# Nanobody mutations at the surface of Tumebacillus TnpV

The nanobody covered a mostly helical face of the transposon-encoded protein TnpV from Tumebacillus, along with neighbouring short strands and the N-terminus. This surface mixes charged side chains with exposed aromatic ones.

Target sequence, possibly a single domain: MNEFNQSPFTEAFAYDTRLGIYVLRPDLHWGQFSEADQKRIGSKWVLICSALTDRVADLEVQMMDALERMYSAKDEEEMHQLNNEMMEYASIACDLNILARKVYDDLAKAHF

Starting nanobody: EVQLVESGGGLVQAGGSLRLSCVASGIPVRYNYLAWYRQPPGNERDWVATILGSKINYADSVKGRFTVSRDNAKNTLYLQMNSLEPEDTATYYCWDKPVGIWGQGTLVTVSS

Predicted starting complex, target first:
């Protein structure tokens, strides 16, 4: 069911619970993988990265949803909770945009 | 590791009700785009419903009969199925869009 529980993906990727995606492990040692596995890891990473814009768009929907709910918040506690949700979604979207920029830069430097 | 586990399937009479659960490990149900799909015997998977934030969408075939909800404290997504028909017989799957992972499914059989 989850291909990230199978080699070589288990060794190459870690789930980031805050961002809601798998990311390449920091300090990944590419030399530990066969050439075939390097291609499989690279292809999977490109697919994950190609979906980052959709992930950000989904977060923007959630931010707008939280904002709409703030207009009908019943008390200060609910308002505070919704504001925290907004800040969390914005923080995640910002980090995903930074990741997308970094991935684009890394791909532009790599030769194939 | 990250996984989705469906439960609550079984045999039910037409007109009856059943509640399915999808317990998520490592995926916060509060933040993610999640969905219910079903696969009738010998057929392809069909979309049933999606949830993103407070926004829920249903397939026309289940609208008014099925209700999606979540319990963030239990990290669980629910599908309440009412007025069940034999055509609802299928294996029901939970799906997480950002990662593209599925649960193992839970079988629902609706007898006439």
């Amino acid at each position: 069911m989850n291909e990230f529980n199978q080699s070589p993906f288990t060794e190459a990727f870690a789930y980031d619970t805050r961002l809601g995606i798998y990311v390449l492990r920091p300090d990944l040692h590419w030399g530990q993988f066969s050439e075939a596995d390097q291609k499989r890891i690279g292809s999977k990473w490109v697919l994950i990265c190609s979906a980052l814009t959709d992930r950000v768009a989904d977060l923007e929907v959630q931010m707008m949803d939280a904002l709409e709910r703030m207009y009908s918040a019943k008390d200060e506690e609910e308002m505070h909770q919704l504001n925290n949700e907004m800040m969390e979604y914005a923080s995640i979207a910002c980090d995903l945009n930074i990741l997308a920029r970094k991935v684009y830069d890394d791909l532009a430097k790599a030769h194939f | 590791e990250v996984q989705l586990v469906e439960s609550g399937g079984g045999l039910v009479q037409a007109g009856g009700s059943l509640r399915l659960s999808c317990v998520a490990s490592g995926i916060p149900v509060r933040y993610n785009y999640l969905a219910w799909y079903r696969q009738p015997p010998g057929n392809e998977r069909d979309w049933v419903a999606t949830i993103l934030g407070s926004k829920i969408n249903y397939a026309d075939s289940v609208k008014g009969r099925f209700t999606v909800s979540r319990d963030n404290a239990k990290n669980t997504l629910y599908l309440q199925m009412n007025s069940l028909e034999p055509e609802d017989t299928a294996t029901y799957y939970c799906w997480d869009k950002p990662v593209g992972i599925w649960g193992q499914g839970t079988l629902v059989t609706v007898s006439s």

Numbering is sequential along each chain and follows no antibody scheme. At the start, CDR1 and CDR2 lay along the target helices bearing Asp58, Gln62, Asp65 and Tyr89, while CDR3 reached target Phe4, Tyr15, Tyr22 and Arg55.

All structures were modelled, and each effect came from comparing predicted interfaces, with nothing measured. Every round mutated the best design so far, the incumbent, and was judged against it.

## Pro28Ile

Pro28 in CDR1 only grazed target Tyr15 and Thr17. With isoleucine there, predicted affinity rose sharply, and the variant became the incumbent. Ile28 rested against Thr17, while binder Tyr33, Gly53 and Val99 gained contacts with target Asp58, Gln62 and Ile21, respectively. A longer nonpolar side chain probably reached the threonine better, and removing proline may have let the loop settle.

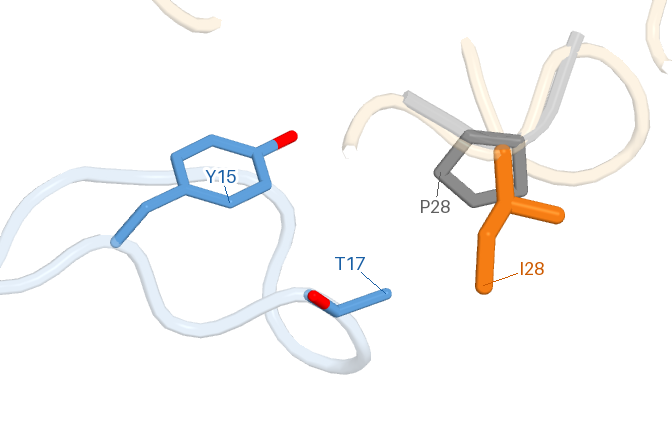
Pro28Ile near target Tyr15 and Thr17, with the old side chain gray, the new one orange and target residues blue. Here and below, any dashes link polar atoms that lie close in one sampled model; some don't hold up in repeat predictions, and the text doesn't count them.

## Tyr33Gly + Gly53Ser

Tyr33 in CDR1 lay against target Asp58, and the backbone of Gly53 in CDR2 hydrogen-bonded to target Gln62. The pair ranked far lower, with no reliable binding mode. Stripping the ring or crowding the glycine site could each have been responsible.

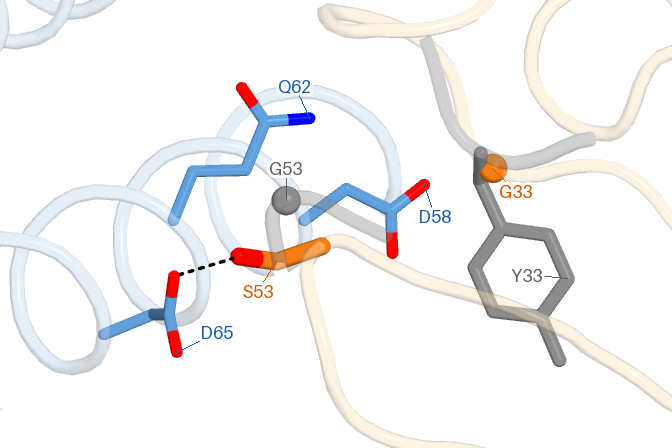
Tyr33Gly + Gly53Ser with target Asp58, Gln62 and Asp65.

## Val99Pro

Val99 in CDR3 touched target Phe4, Ile21 and Tyr22. Predicted binding was greatly reduced, and the nanobody could not be placed with confidence. Proline restricts the backbone and lacks an amide hydrogen, which may suit a position beside a target strand poorly.

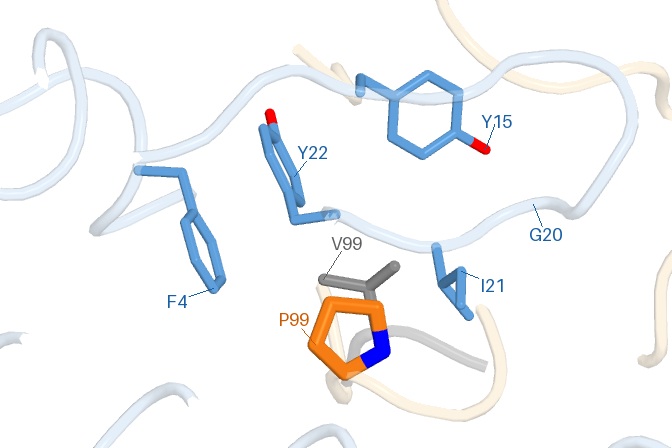
Val99Pro laid onto the earlier pose, with target Phe4, Tyr15, Gly20, Ile21 and Tyr22.

## Ile28Asn

Ile28 had been resting on target Thr17. The asparagine variant was predicted to bind much worse. Asn28 found no lasting partner, binder Tyr31 and Asn32 lost target Ile92 and Arg55, and binder Arg30 switched its salt bridge from target Glu88 to Glu85. A nonpolar contact here seemed to steady the rest of CDR1.

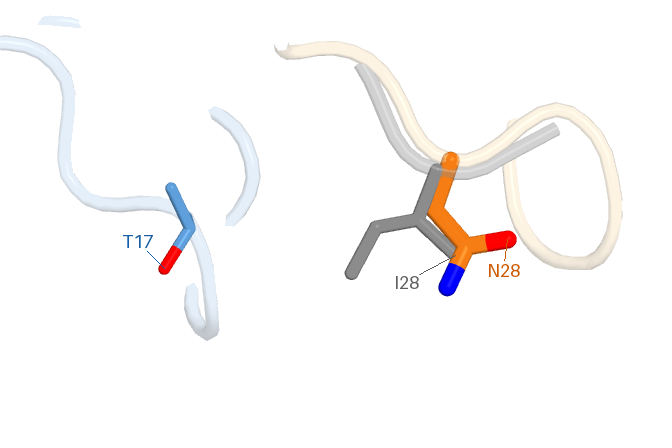
Ile28Asn beside target Thr17.

## Ser54Lys + Val99Phe

Ser54 in CDR2 hydrogen-bonded to target Asp65 through both side chain and backbone, and Val99 met target Phe4, Ile21 and Tyr22. Predicted affinity fell steeply, and no dependable pose emerged. Phenylalanine may have been too bulky, or lysine too long to replace serine's close-range bond despite its complementary charge.

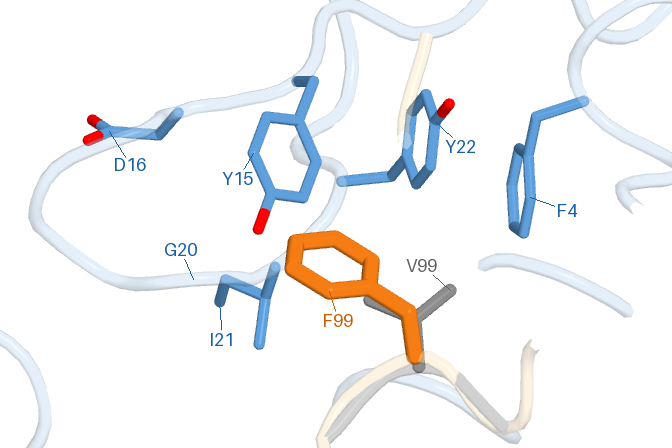
Val99Phe laid onto the earlier pose, with target Phe4, Tyr15, Gly20, Ile21 and Tyr22.

## Tyr31Gly + Pro98Val

Tyr31 in CDR1 lay against target Glu88, Tyr89 and Ile92, hydrogen-bonding to Glu88 and, through its backbone, to Arg55 and Gln62. Pro98 in CDR3 leaned on target Arg55. This variant ranked far below the incumbent. The pose shifted, leaving Gly31 and Val98 just brushing target Asp58 and Ala51, and binder Ile28, Arg30 and Tyr33 lost contacts. Removing a large anchor while loosening both loops was a plausible cause.

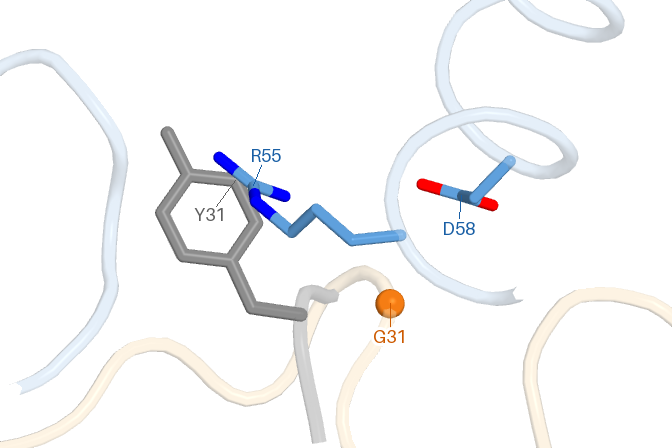
Tyr31Gly with target Arg55 and Asp58, the old binder laid onto the new pose.

## Tyr33Phe + Leu52Lys

Tyr33 touched target Asp58, while Leu52 in CDR2 spanned target Asp58, Val61 and Gln62. The pair was predicted to bind far worse and had no trustworthy pose. Placing a charge against Val61 may have been costly, although the lost tyrosine hydroxyl could also have mattered.

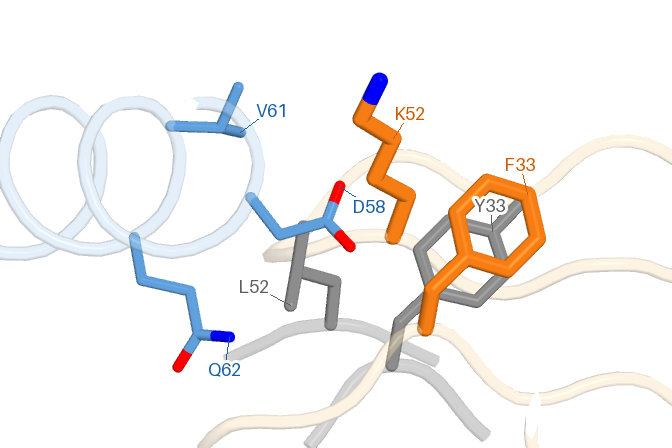
Tyr33Phe + Leu52Lys with target Asp58, Val61 and Gln62.

## Tyr33Arg + Val99Ala

Tyr33 still sat against target Asp58, and Val99 against target Phe4, Ile21 and Tyr22. Predicted binding improved, and both mutations were carried forward.

Arg33 kept the contact with Asp58 and added a salt bridge, while binder Lys97 lost its own bridge to that residue. Ala99 retained Tyr22 and formed a main-chain hydrogen bond with target Gly20. Binder Gly103 bonded similarly to target Met1, though CDR2 gave up some contacts with target Asp65. Charge pairing and a closer approach by a slimmer CDR3 were both plausible reasons, and neither mutation was tested alone.

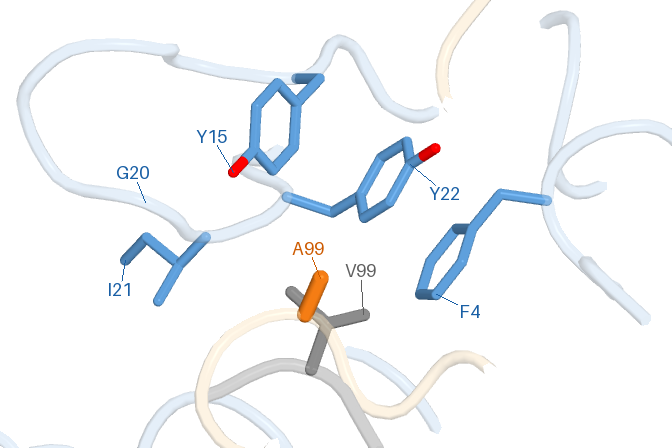
Val99Ala with target Phe4, Tyr15, Gly20, Ile21 and Tyr22.

## Asp96Tyr

Asp96 in CDR3 made only marginal contact with target Gly20. Tyrosine brought a large fall in predicted affinity. It hydrogen-bonded to the Gly20 backbone, but binder Ala99 lost its bond there, and binder Tyr31 and Lys55 lost target Ile92 and Asp65. The ring apparently gained its contact by disturbing a better arrangement.

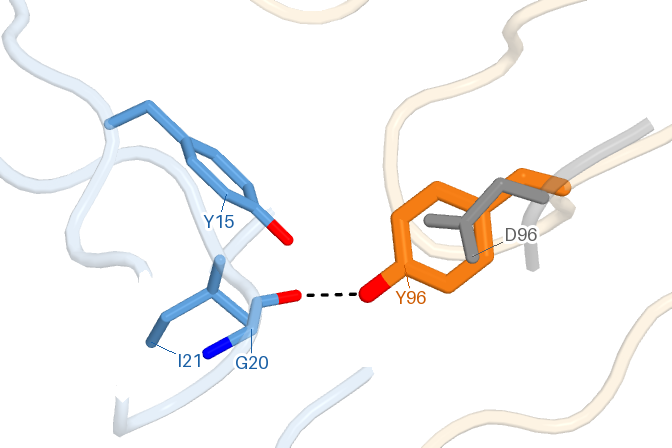
Asp96Tyr with target Tyr15, Gly20 and Ile21.

## Tyr31Leu + Pro98Ala

Tyr31 covered target Glu88, Tyr89 and Ile92, with hydrogen bonds to Glu88 and Gln62, and Pro98 touched target Arg55. The variant ranked much lower, and its placement was uncertain. Alanine may have left CDR3 too flexible, but this round alone could not separate the mutations.

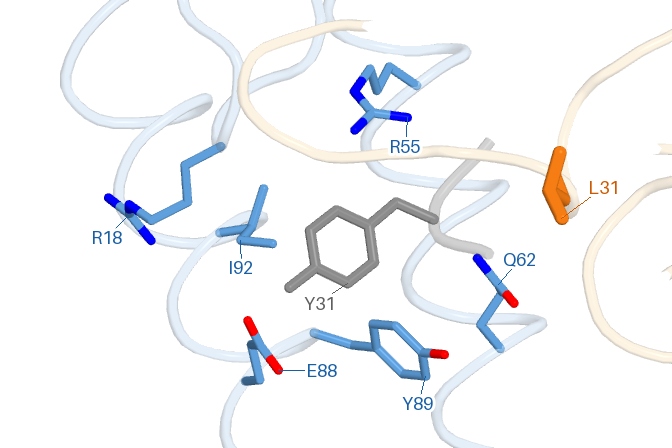
Tyr31Leu laid onto the earlier pose, with target Arg55, Gln62, Glu88, Tyr89 and Ile92.

## Asn32Tyr + Gly53Leu

Asn32 in CDR1 hydrogen-bonded to target Arg55, as the Gly53 backbone did to target Gln62. Predicted binding was severely reduced, leaving no convincing complex. Both mutations added bulk close to the target helix, where there was probably little room.

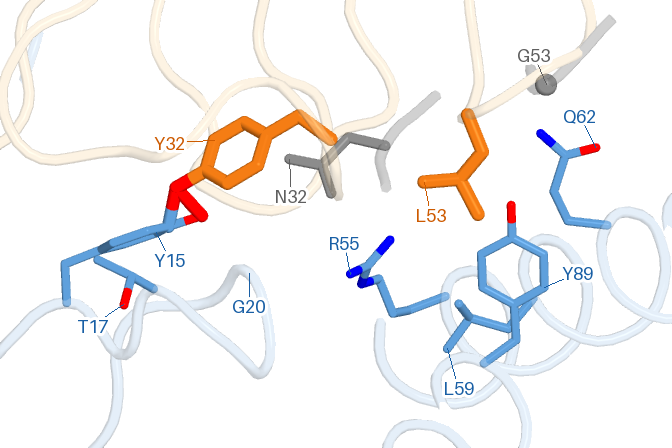
Asn32Tyr + Gly53Leu with nearby target residues, including Arg55, Leu59, Gln62 and Tyr89.

## Arg33Lys + Leu52Tyr

Arg33 lay against target Asp58 and formed a salt bridge with it, and Leu52 touched target Asp58, Val61 and Gln62. The pair was predicted to bind worse. Lys33 kept the bridge and Tyr52 kept Val61 and Gln62, but neither nestled against Asp58. Binder Lys97 and Ser54 regained bonds to target Asp58 and Asp65, while binder Gly53 and Lys55 lost theirs to Gln62 and Asp65. Shape therefore seemed to matter alongside charge.

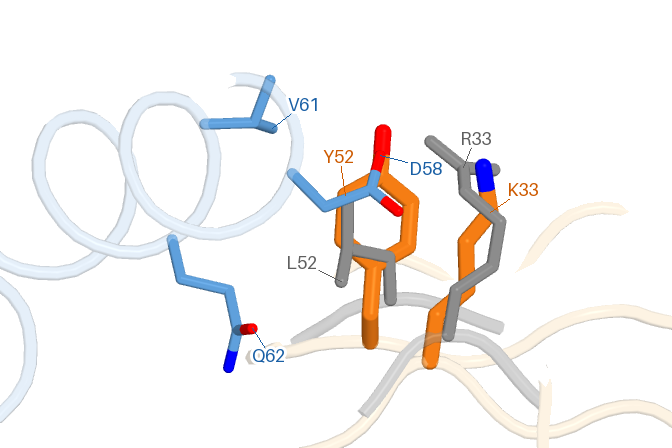
Arg33Lys + Leu52Tyr with target Asp58, Val61 and Gln62.

## Asn32Glu + Gly53Tyr

Asn32 was bonded to target Arg55, and Gly53 to target Gln62. Predicted affinity dropped heavily, and no pose was reliable. Glutamate could in principle pair with Arg55, but nearby target Asp58 may have repelled it, or the new ring may not have fitted.

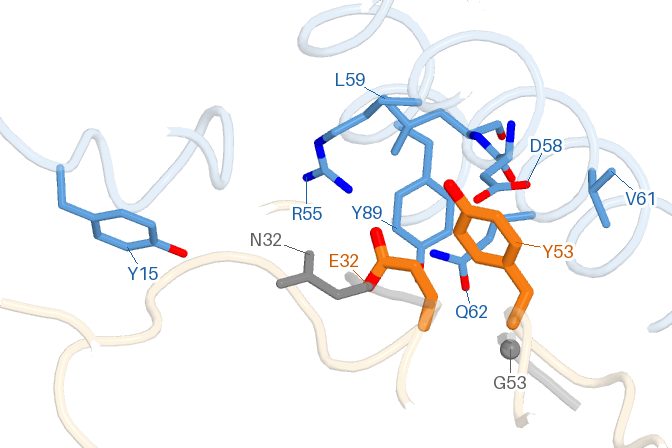
Asn32Glu + Gly53Tyr laid onto the earlier pose, with target residues including Arg55, Asp58 and Gln62.

## Arg33His + Gly53Gln

Arg33 paired with target Asp58, and the Gly53 backbone with target Gln62. These mutations ranked far lower and left the binding mode unresolved. Histidine, shorter and mostly uncharged, was probably a poor partner for Asp58, and glutamine may have crowded the helix.

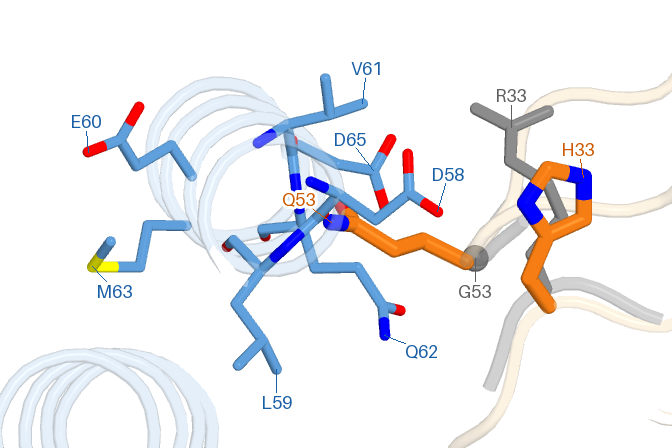
Arg33His + Gly53Gln laid onto the earlier pose, with target residues including Asp58, Gln62 and Asp65.

## Tyr31Leu + Ile56Thr

Tyr31 contacted target Gln62, Glu88, Tyr89 and Ile92, whereas Ile56 in CDR2 had no persistent partner. Predicted affinity rose, making this the incumbent.

Leu31 gave up Glu88 but stayed against Tyr89 and Ile92, and its backbone bonded to target Arg55 and Gln62. Thr56 remained out of steady contact. Binder Pro98 gained target Gly20, while binder Gly53 and Gly103 lost their backbone bonds. Leucine may have fitted the nonpolar patch more snugly, though an indirect effect of threonine could not be excluded. Its acceptance here pointed to Pro98Ala as the likelier problem in the earlier pairing.

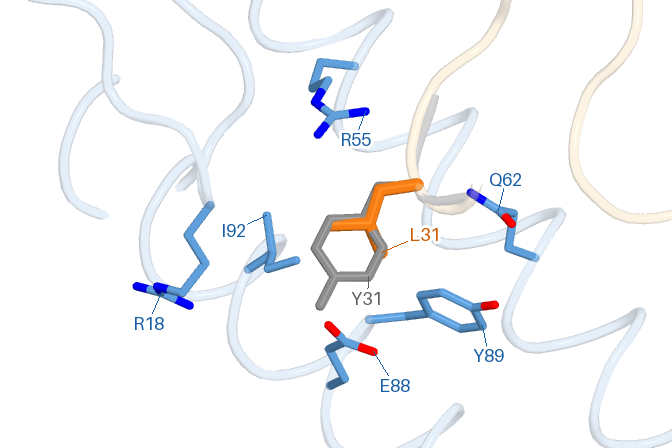
Tyr31Leu with target Arg55, Gln62, Glu88, Tyr89 and Ile92.

## Asn32Ser + Pro98Ser

Asn32 hydrogen-bonded to target Arg55, and Pro98 rested on target Gly20 and Arg55. Predicted binding was reduced. Ser32 had no stable partner, and Ser98 only skimmed target Phe4, Tyr15, Gly20 and Tyr22. Neighbouring contacts rearranged, with binder Arg30 replacing Leu31 in a backbone bond to target Gln62. Losing both side-chain contacts with Arg55 was the likely cost.

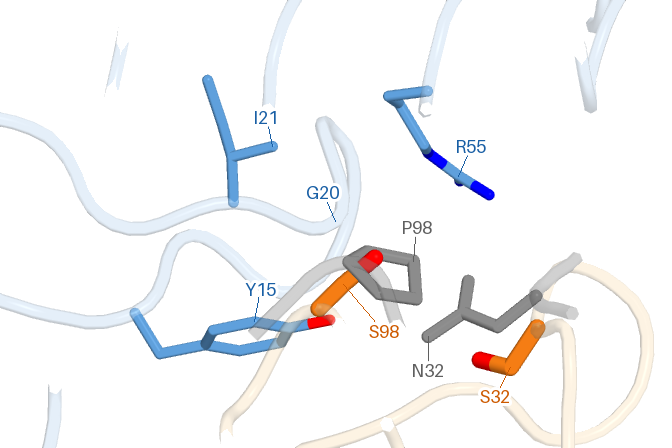
Asn32Ser + Pro98Ser with target Tyr15, Gly20, Ile21 and Arg55.

## Leu52Phe + Pro98Asp

Leu52 lay across target Asp58, Val61 and Gln62, and Pro98 against target Gly20 and Arg55. The variant was predicted to bind far worse, without a credible pose. The aromatic ring may have fitted the helix poorly, or aspartate may have failed to replace proline's rigid, nonpolar contact.

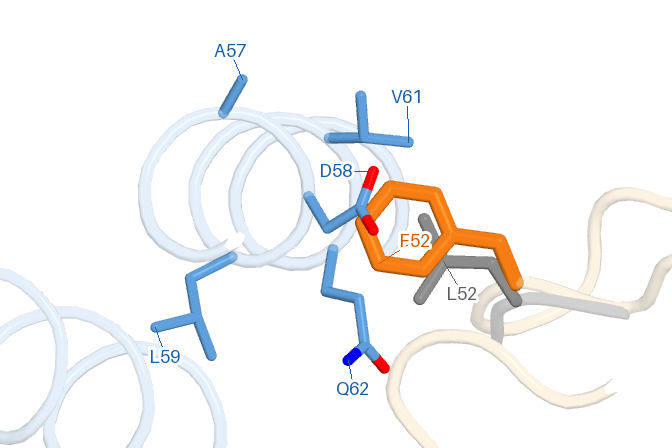
Leu52Phe laid onto the earlier pose, with target residues including Asp58, Val61 and Gln62.

## The final design

The best design carried Pro28Ile + Tyr31Leu + Tyr33Arg + Ile56Thr + Val99Ala. It ranked far above the start, with a confidently predicted interface.

Final nanobody: EVQLVESGGGLVQAGGSLRLSCVASGIIVRLNRLAWYRQPPGNERDWVATILGSKTNYADSVKGRFTVSRDNAKNTLYLQMNSLEPEDTATYYCWDKPAGIWGQGTLVTVSS

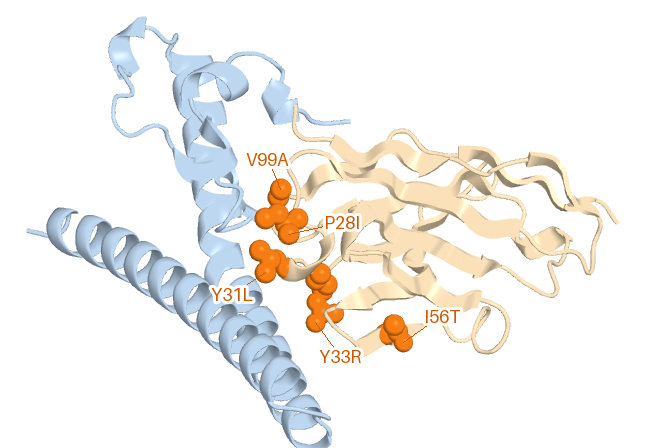
The final complex, with the target pale blue, the binder pale orange and side chains that differ from the start as orange spheres.

## What TnpV wants from a binder

In CDR1, the predictions favor nonpolar side chains at the edges: Ile28 against target Thr17, and Leu31 against target Tyr89 and Ile92. They also favor Asn32 bonding to target Arg55, and Arg33 pairing with target Asp58. Binder Arg30 and Lys55 added salt bridges to target Glu88 and Glu68, though neither was varied.

In CDR2, they favor Leu52 across target Asp58, Val61 and Gln62, followed by Gly53 and by Ser54, which bonds to target Asp65. In CDR3, they favor rigid Pro98 against target Gly20 and Arg55, then a small residue at 99 whose backbone can bond to Gly20.

The predictions argue against asparagine at binder position 28, tyrosine at 96 and proline at 99, each tested alone. Glycine at 31, lysine or aromatics at 52, phenylalanine at 99, and every replacement tried for Asn32, Gly53, Ser54 or Pro98 also ranked lower. These were tested only in pairs, so their individual costs remain uncertain.